Scientist: The target is a HEPN domain-containing protein from unclassified Candidatus Micrarchaeota: MEKPDAGQASDWLRQAEADFIAAGHSALLGDFHVAVFSYQQAAEKALKAVLLAQGKNIKKTHDLNAIGRQTGLPKSMQDGARWLSNAYIQSRYGMVEDKIPAEAFTAKHSAKAAFAAEELITWCRKNIAKKK

The starting nanobody, numbered sequentially along its chain, is: QVQLVESGGGLVQVGGSLRLSCVVSGSIDGFYIMGWYRQAPGKRREMVADIISRLVTRYAGSVKGRFTISRDNAKKTSYLQMNNVKPEDTGVYYCRLIYDKEYWGQGTQVTVSS

A model of the two together, with the target as the first chain:
Amino acid sequence: MEKPDAGQASDWLRQAEADFIAAGHSALLGDFHVAVFSYQQAAEKALKAVLLAQGKNIKKTHDLNAIGRQTGLPKSMQDGARWLSNAYIQSRYGMVEDKIPAEAFTAKHSAKAAFAAEELITWCRKNIAKKK
Amino acid sequence: QVQLVESGGGLVQVGGSLRLSCVVSGSIDGFYIMGWYRQAPGKRREMVADIISRLVTRYAGSVKGRFTISRDNAKKTSYLQMNNVKPEDTGVYYCRLIYDKEYWGQGTQVTVSS
Repeated sequence: MEKPDAGQASDWLRQAEADFIAAGHSALLGDFHVAVFSYQQAAEKALKAVLLAQGKNIKKTHDLNAIGRQTGLPKSMQDGARWLSNAYIQSRYGMVEDKIPAEAFTAKHSAKAAFAAEELITWCRKNIAKKK
Repeated sequence: QVQLVESGGGLVQVGGSLRLSCVVSGSIDGFYIMGWYRQAPGKRREMVADIISRLVTRYAGSVKGRFTISRDNAKKTSYLQMNNVKPEDTGVYYCRLIYDKEYWGQGTQVTVSS
């Protein structure tokens, strides 16, 4: 019985890490709503990579808490995952007092997203690397 | 009131090292972007390095591999470690913080001598 999911999980994580770096470039250039959206997507891919490494089915969802609970994500990281999931929605579809996301998001939002995503991806890397 | 105070500037010999610090004060959480800019006499202010987190940094091509930006969130401090300095590194170094808006420090002079 071959385990191709372990190799796929490593590749998914490598892609998530590359996406995380690209999100950071957007933030440093001042494209904060793009950065927030992209940070969530990177974290989502990393968590799904953990599911692949665990041999579990991946459901179509952007809810990082739902995915995180399946992976065994520590409760200490779940508030950040929840915030990032909500920020994803607001970065794509939100409107606050006549502001589109491109106008409403700030460096504060993108920095918070970066910290949350970095913590999540770091955890994911450690939990995939344990299979070596 | 958010304030930025740079320190660590001074005279350094070509090939030497210097560490700049920028302390953030005021009522602000830690979710901001920090950076270092510099201005040589007769030139425009230019980006040197930016940091959001340990893994998210950017460097000007002229300093990549020689300078390292870092931050200590507990001390609300950003650092610029300048190694193997060159005469072209001479200038006033400004700390920059982006949060709800852009904030600048007063600058610290770095002079590279032979």

Colleague: All the structures and outcomes here are computed predictions, and none has been tested experimentally.

Scientist: Following I52→Y/I98→Y, how does the first candidate compare with the starting reference in binding?

Colleague: It is predicted to bind far worse. In the reference, I52 in CDR2 rests against target L28, and I98 in CDR3 against target A107. With tyrosines there, no reliable pose emerges. The larger rings may crowd the interface, though either could be responsible.

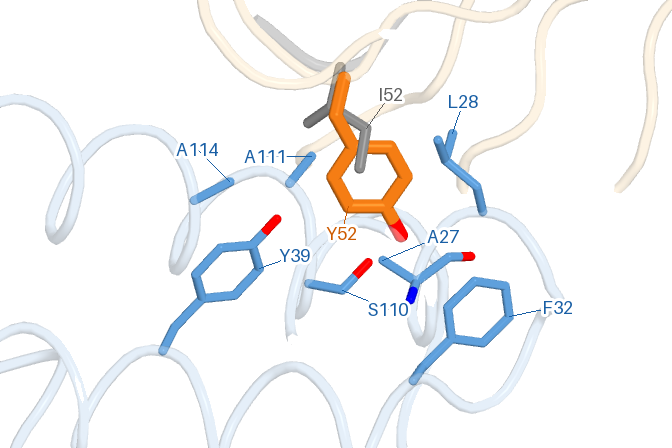
I52→Y laid onto the reference pose near target L28, F32 and Y39, with old side chains gray, new ones orange and target residues blue. Here and below, any dashes link polar atoms that lie close in one sampled model; the description keeps to bonds found in a majority of the models.

Scientist: Before I put S53→K on the order sheet, does it hurt binding?

Colleague: Yes, predicted binding suffers badly. S53 in CDR2 hydrogen-bonds to target E118. Lysine might seem a natural partner for that acid, but the candidate has no dependable placement, perhaps because so long a side chain doesn't fit.

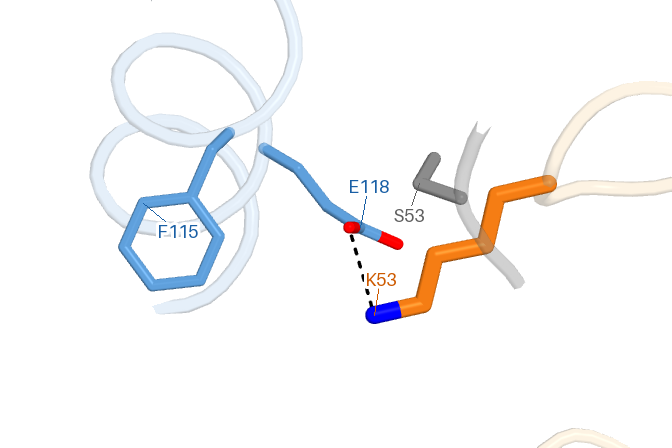
S53→K with target F115 and E118.

Scientist: Tell me if F31→D/Y99→H compromises binding.

Colleague: Yes, predicted binding is compromised. F31 in CDR1 lies against target A111, K112 and F115, whereas aspartate only grazes A111. In CDR3, histidine keeps Y99's contact with target K108 but loses its hydrogen bond. Both losses could contribute.

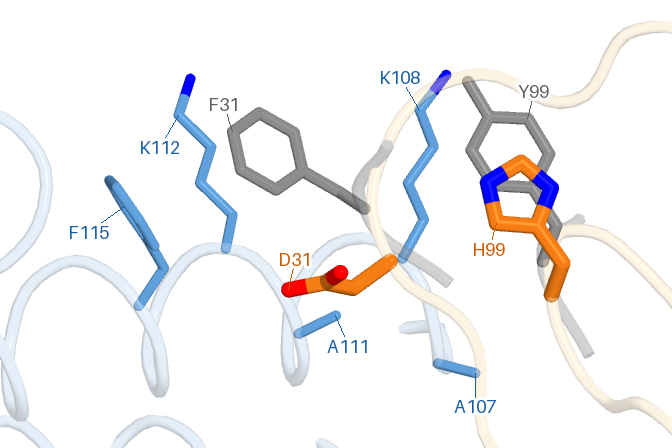
F31→D/Y99→H with target K108, A111, K112 and F115.

Scientist: Would F31→E/R58→M be preferred over the reference for engaging the target?

Colleague: No, the reference is predicted to bind far better, and the candidate's position is uncertain. Again an acid replaces F31's ring on a largely nonpolar patch, but CDR2's R58, which leans on target L28, changes too, so the effects can't be separated.

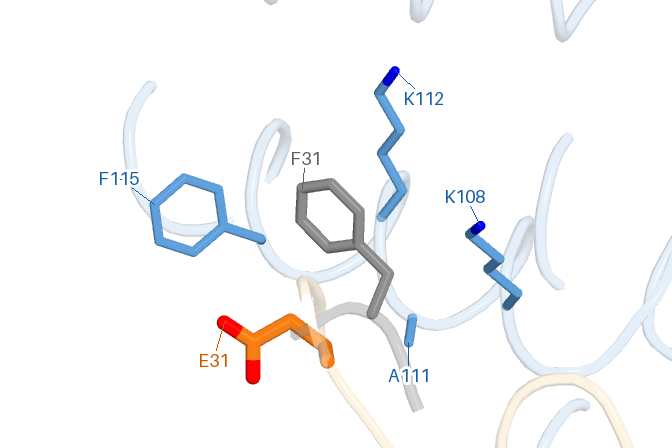
F31→E with target A111, K112 and F115.

Scientist: Tell me whether L55→N gains or loses affinity.

Colleague: It loses a great deal of predicted affinity. L55 in CDR2 meets the ring of target F20, and with asparagine no convincing complex forms. A polar amide is probably a poor substitute for leucine on that hydrophobic surface.

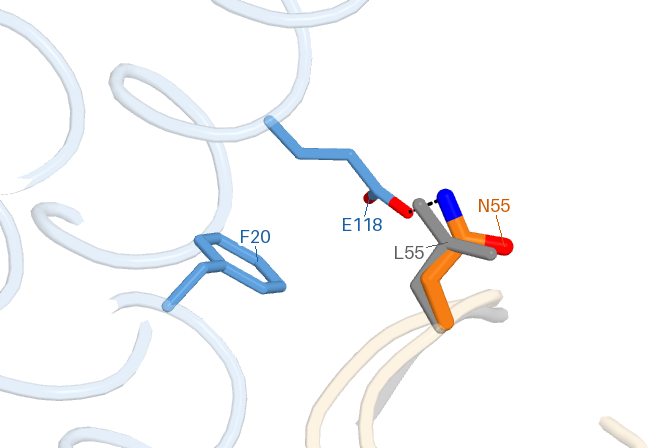
L55→N with target F20 and E118.

Scientist: Does R54→H/L55→N weaken or strengthen binding?

Colleague: It sharply weakens predicted binding, leaving the pose unresolved. R54 in CDR2 only brushes target E118, while L55 supplies the contact with target F20. Since L55→N does similar damage alone, we learn only that histidine doesn't rescue it.

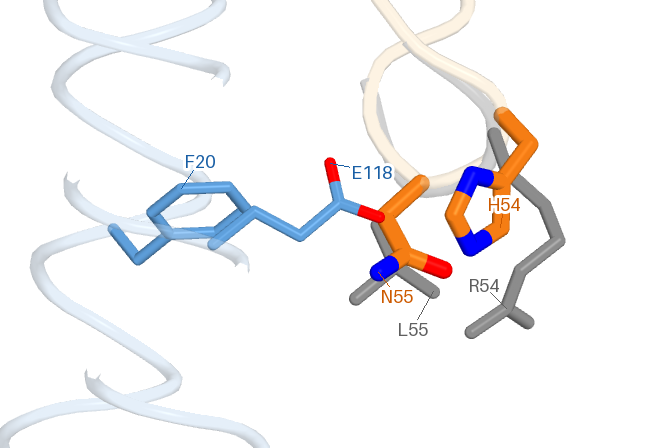
R54→H/L55→N laid onto the reference pose beside target F20 and E118.

Scientist: How does binding compare following Y32→F/D50→F?

Colleague: It is predicted to be far worse, with no trustworthy pose. Y32 in CDR1 just reaches target A111, and D50 in CDR2 just reaches target L28. Such faint contacts don't explain a drop this large.

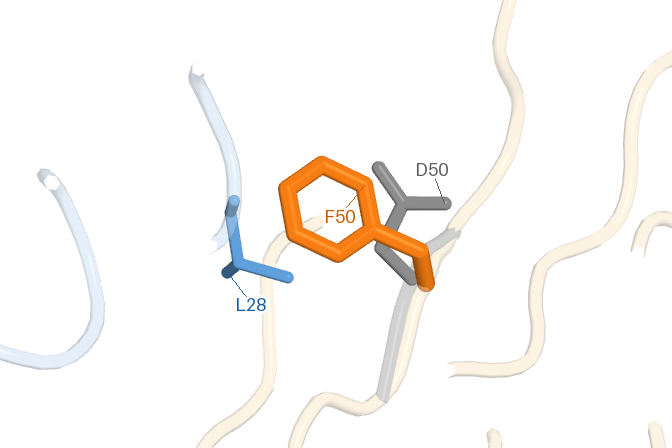
D50→F laid onto the reference pose beside target L28.

Scientist: Before I order V56→L, does it hurt binding?

Colleague: Yes, predicted binding suffers heavily. V56 in CDR2 nestles against F20, G24 and L28 on a target helix. Leucine is just as nonpolar, yet gives no settled pose. Glycine lets a partner approach closely, so I suspect the longer side chain has no room.

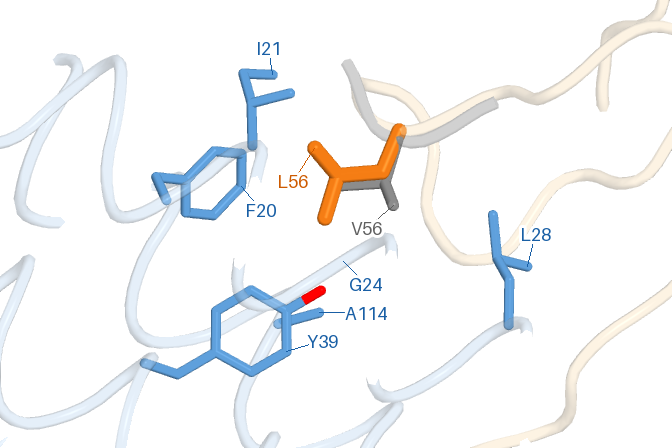
V56→L laid onto the reference pose near target F20, G24 and L28.

Scientist: Tell me if I33→M/S53→I compromises binding.

Colleague: Yes, severely in the prediction, and the binder can't be placed reliably. I33 in CDR1 contacts target A107, and S53 offers target E118 a hydroxyl that isoleucine lacks. The longer, more flexible methionine may also fit poorly, but neither edit is isolated.

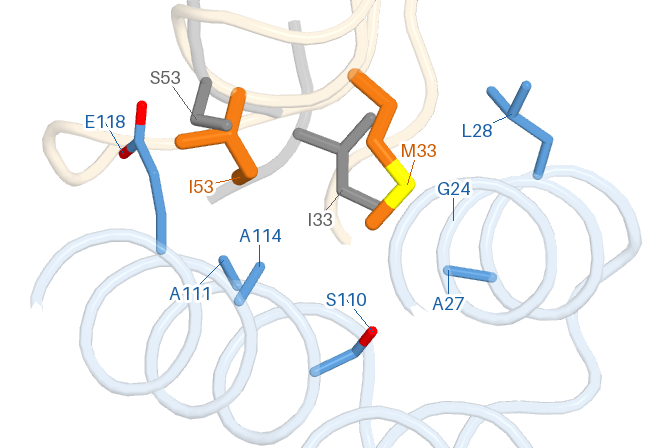
I33→M/S53→I with target L28, A111 and E118.

Scientist: Would I52→L be preferred over the reference?

Colleague: Yes, it is predicted to bind better. Leucine keeps the contact with target L28 and also reaches G24. Elsewhere, binder F31 gains target F20, and binder R58 meets target L29 and hydrogen-bonds to the backbone of L28, although binder Y99 stops resting against target K108. Moving the side chain's branch outward seems to seat the binder better without adding bulk. This becomes the reference.

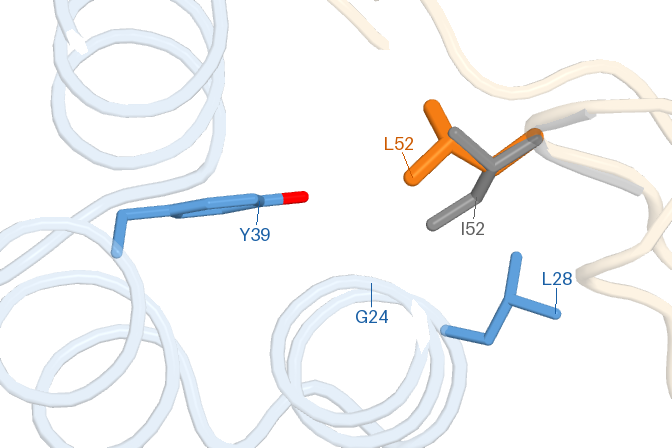
I52→L with target G24, L28 and Y39, the old binder laid onto the new pose.

Scientist: Does S53→T/R54→P gain or lose affinity?

Colleague: It gains predicted affinity. In the current reference neither CDR2 position holds a lasting target contact, and neither new residue makes one, but binder Y99 settles against target K108 again. Proline and threonine may restrict the loop to a useful shape, though the contacts don't establish that or single out either edit. Both carry forward with L52 as the reference.

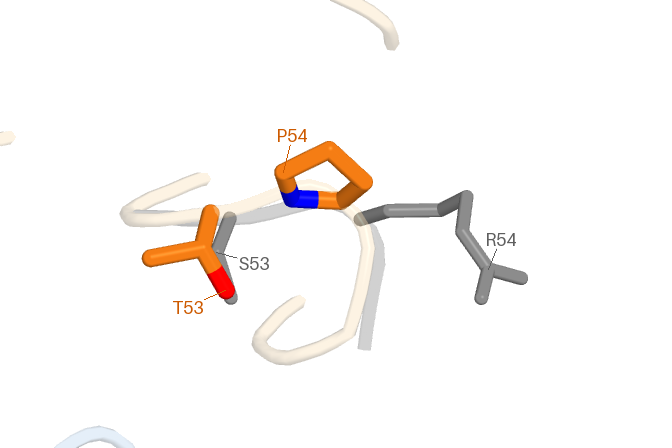
S53→T/R54→P, with no target residue close enough to be drawn.

Scientist: Does G30→R/R58→K weaken or strengthen binding?

Colleague: It weakens predicted binding. G30 in CDR1 has no persistent contact, and arginine there reaches target F115. But lysine at 58 loses the hydrogen bond to target L28's backbone and only skims L28 and L29. The binder shifts: its I33 gains target A107 and its L52 gains target A111, while its F31 trades target F20, A114 and E118 for K112. Keeping the charge at 58 may not be enough, though G30→R could contribute.

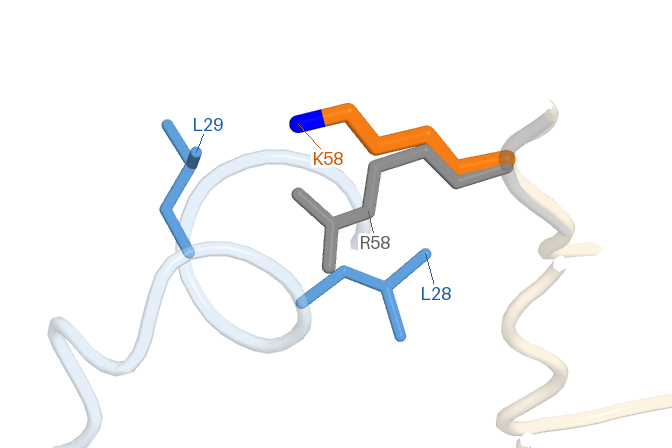
R58→K with target L28 and L29, the old binder laid onto the new pose.

Scientist: Following R58→L alone, how does binding compare?

Colleague: It is predicted to be worse. Leucine touches target L28, but loses L29 and cannot donate arginine's hydrogen bond. The pose shifts, and binder F31 makes the same trade. Even a salt bridge from binder D29 to target K108, and binder I33 meeting target A107, don't compensate. I infer that R58 helps hold the binder in register.

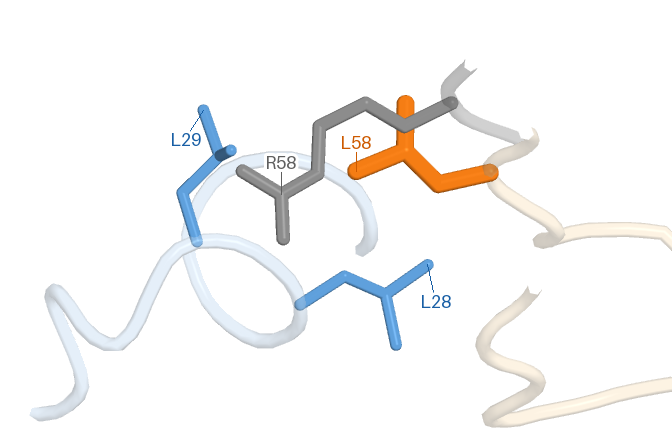
R58→L with target L28 and L29.

Scientist: Before F31→P/L52→P goes on the order sheet, does it hurt binding?

Colleague: Yes, predicted binding suffers greatly, and no credible pose remains. F31 now spans target F20, A111, A114, F115 and E118, while L52 covers target G24 and L28. Prolines lack that reach and constrain the backbone, so either could disrupt the fit.

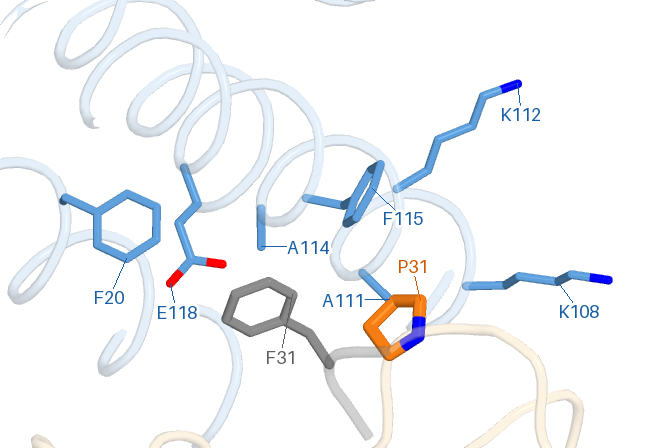
F31→P laid onto the reference pose near target F20, A111, A114 and F115.

Scientist: Tell me if D50→P/Y99→F compromises binding.

Colleague: Yes, predicted binding is badly compromised, with no clear placement. D50 now rests against target L28. Y99 contacts target K108 and A111, with a backbone-to-backbone hydrogen bond to K108. Phenylalanine could in principle keep that bond, so proline distorting the strand is plausible, but the lost hydroxyl can't be excluded.

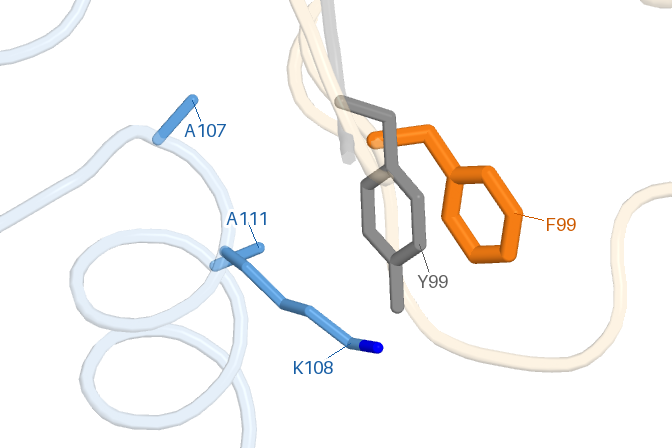
Y99→F with target A107, K108 and A111.

Scientist: Would I33→F/L52→Y be preferred over the reference?

Colleague: No, the reference is expected to bind far better. I33 and L52 both sit against target L28, and with rings in their place the pose becomes uncertain. Crowding would fit both candidates carrying Y52, although each has a second edit.

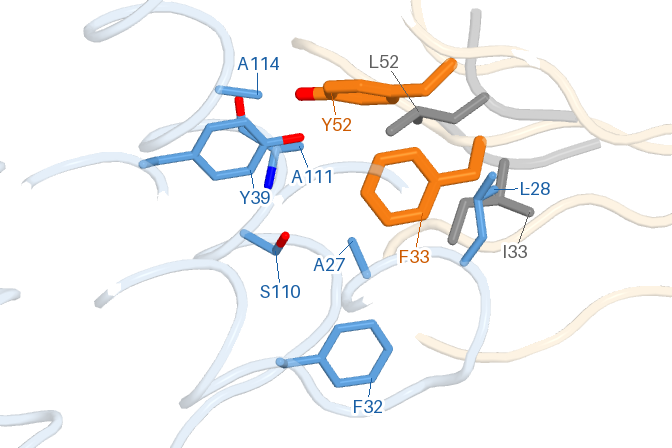
I33→F/L52→Y with target L28, F32 and Y39.

Scientist: Tell me whether F31→Y/D100→S gains or loses affinity.

Colleague: It loses predicted affinity. Tyrosine keeps target A111 and F115 and picks up K112, but gives up F20, A114 and E118. Binder Y99 also loses target A111. In CDR3, D100 only grazes target K108, as serine does K108 and T106. The added hydroxyl may displace the ring, though removing an acid near a lysine could matter too.

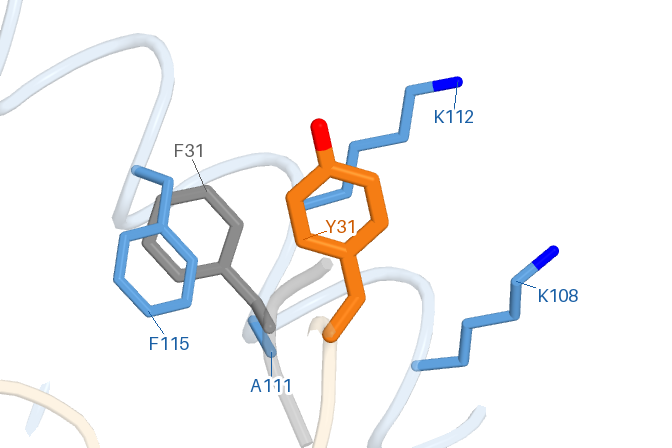
F31→Y with target A111, K112 and F115, the old binder laid onto the new pose.

Scientist: Which design comes out best overall?

Colleague: The one carrying I52→L/S53→T/R54→P, which has a confidently modelled interface and is predicted to bind far better than the start. Its sequence is: QVQLVESGGGLVQVGGSLRLSCVVSGSIDGFYIMGWYRQAPGKRREMVADILTPLVTRYAGSVKGRFTISRDNAKKTSYLQMNNVKPEDTGVYYCRLIYDKEYWGQGTQVTVSS

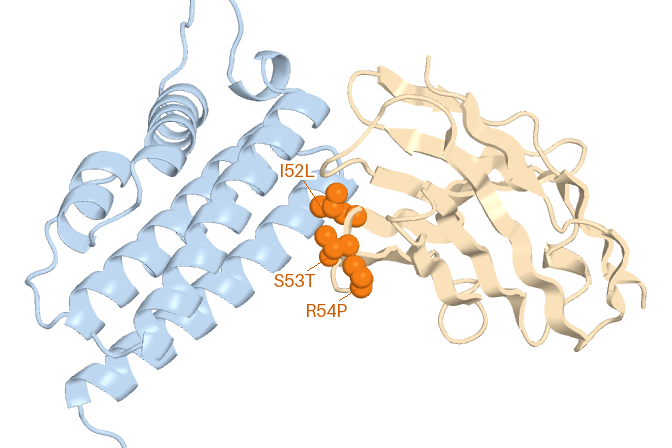
The final complex, with the target pale blue, the binder pale orange and side chains that differ from the start as orange spheres.

Scientist: So what does this target want from a binder?

Colleague: The predictions favor closely fitted nonpolar side chains on its helices. Target L28 is the hub, surrounded by binder I33, D50, L52, V56 and R58. Leucine suits binder position 52, and the compact valine suits 56, against target I21, G24, H25 and L28. Position 55 favors a hydrophobic residue, with leucine finally resting on target I21.

Arginine is favored at 58, where it hydrogen-bonds to target L28's backbone and contacts L29. Phenylalanine at 31 covers target F20, A111, A114, F115 and E118, and tyrosine at 99 holds target K108 and A111. Threonine and proline together suit 53 and 54 without steadily touching the target.

The predictions argue against lengthening V56, lysine at 53, asparagine at 55 and leucine at 58. On the weaker evidence of paired edits, they also discourage rings at 33, 50 or 52, prolines at 31, 50 or 52, and acids or tyrosine at 31.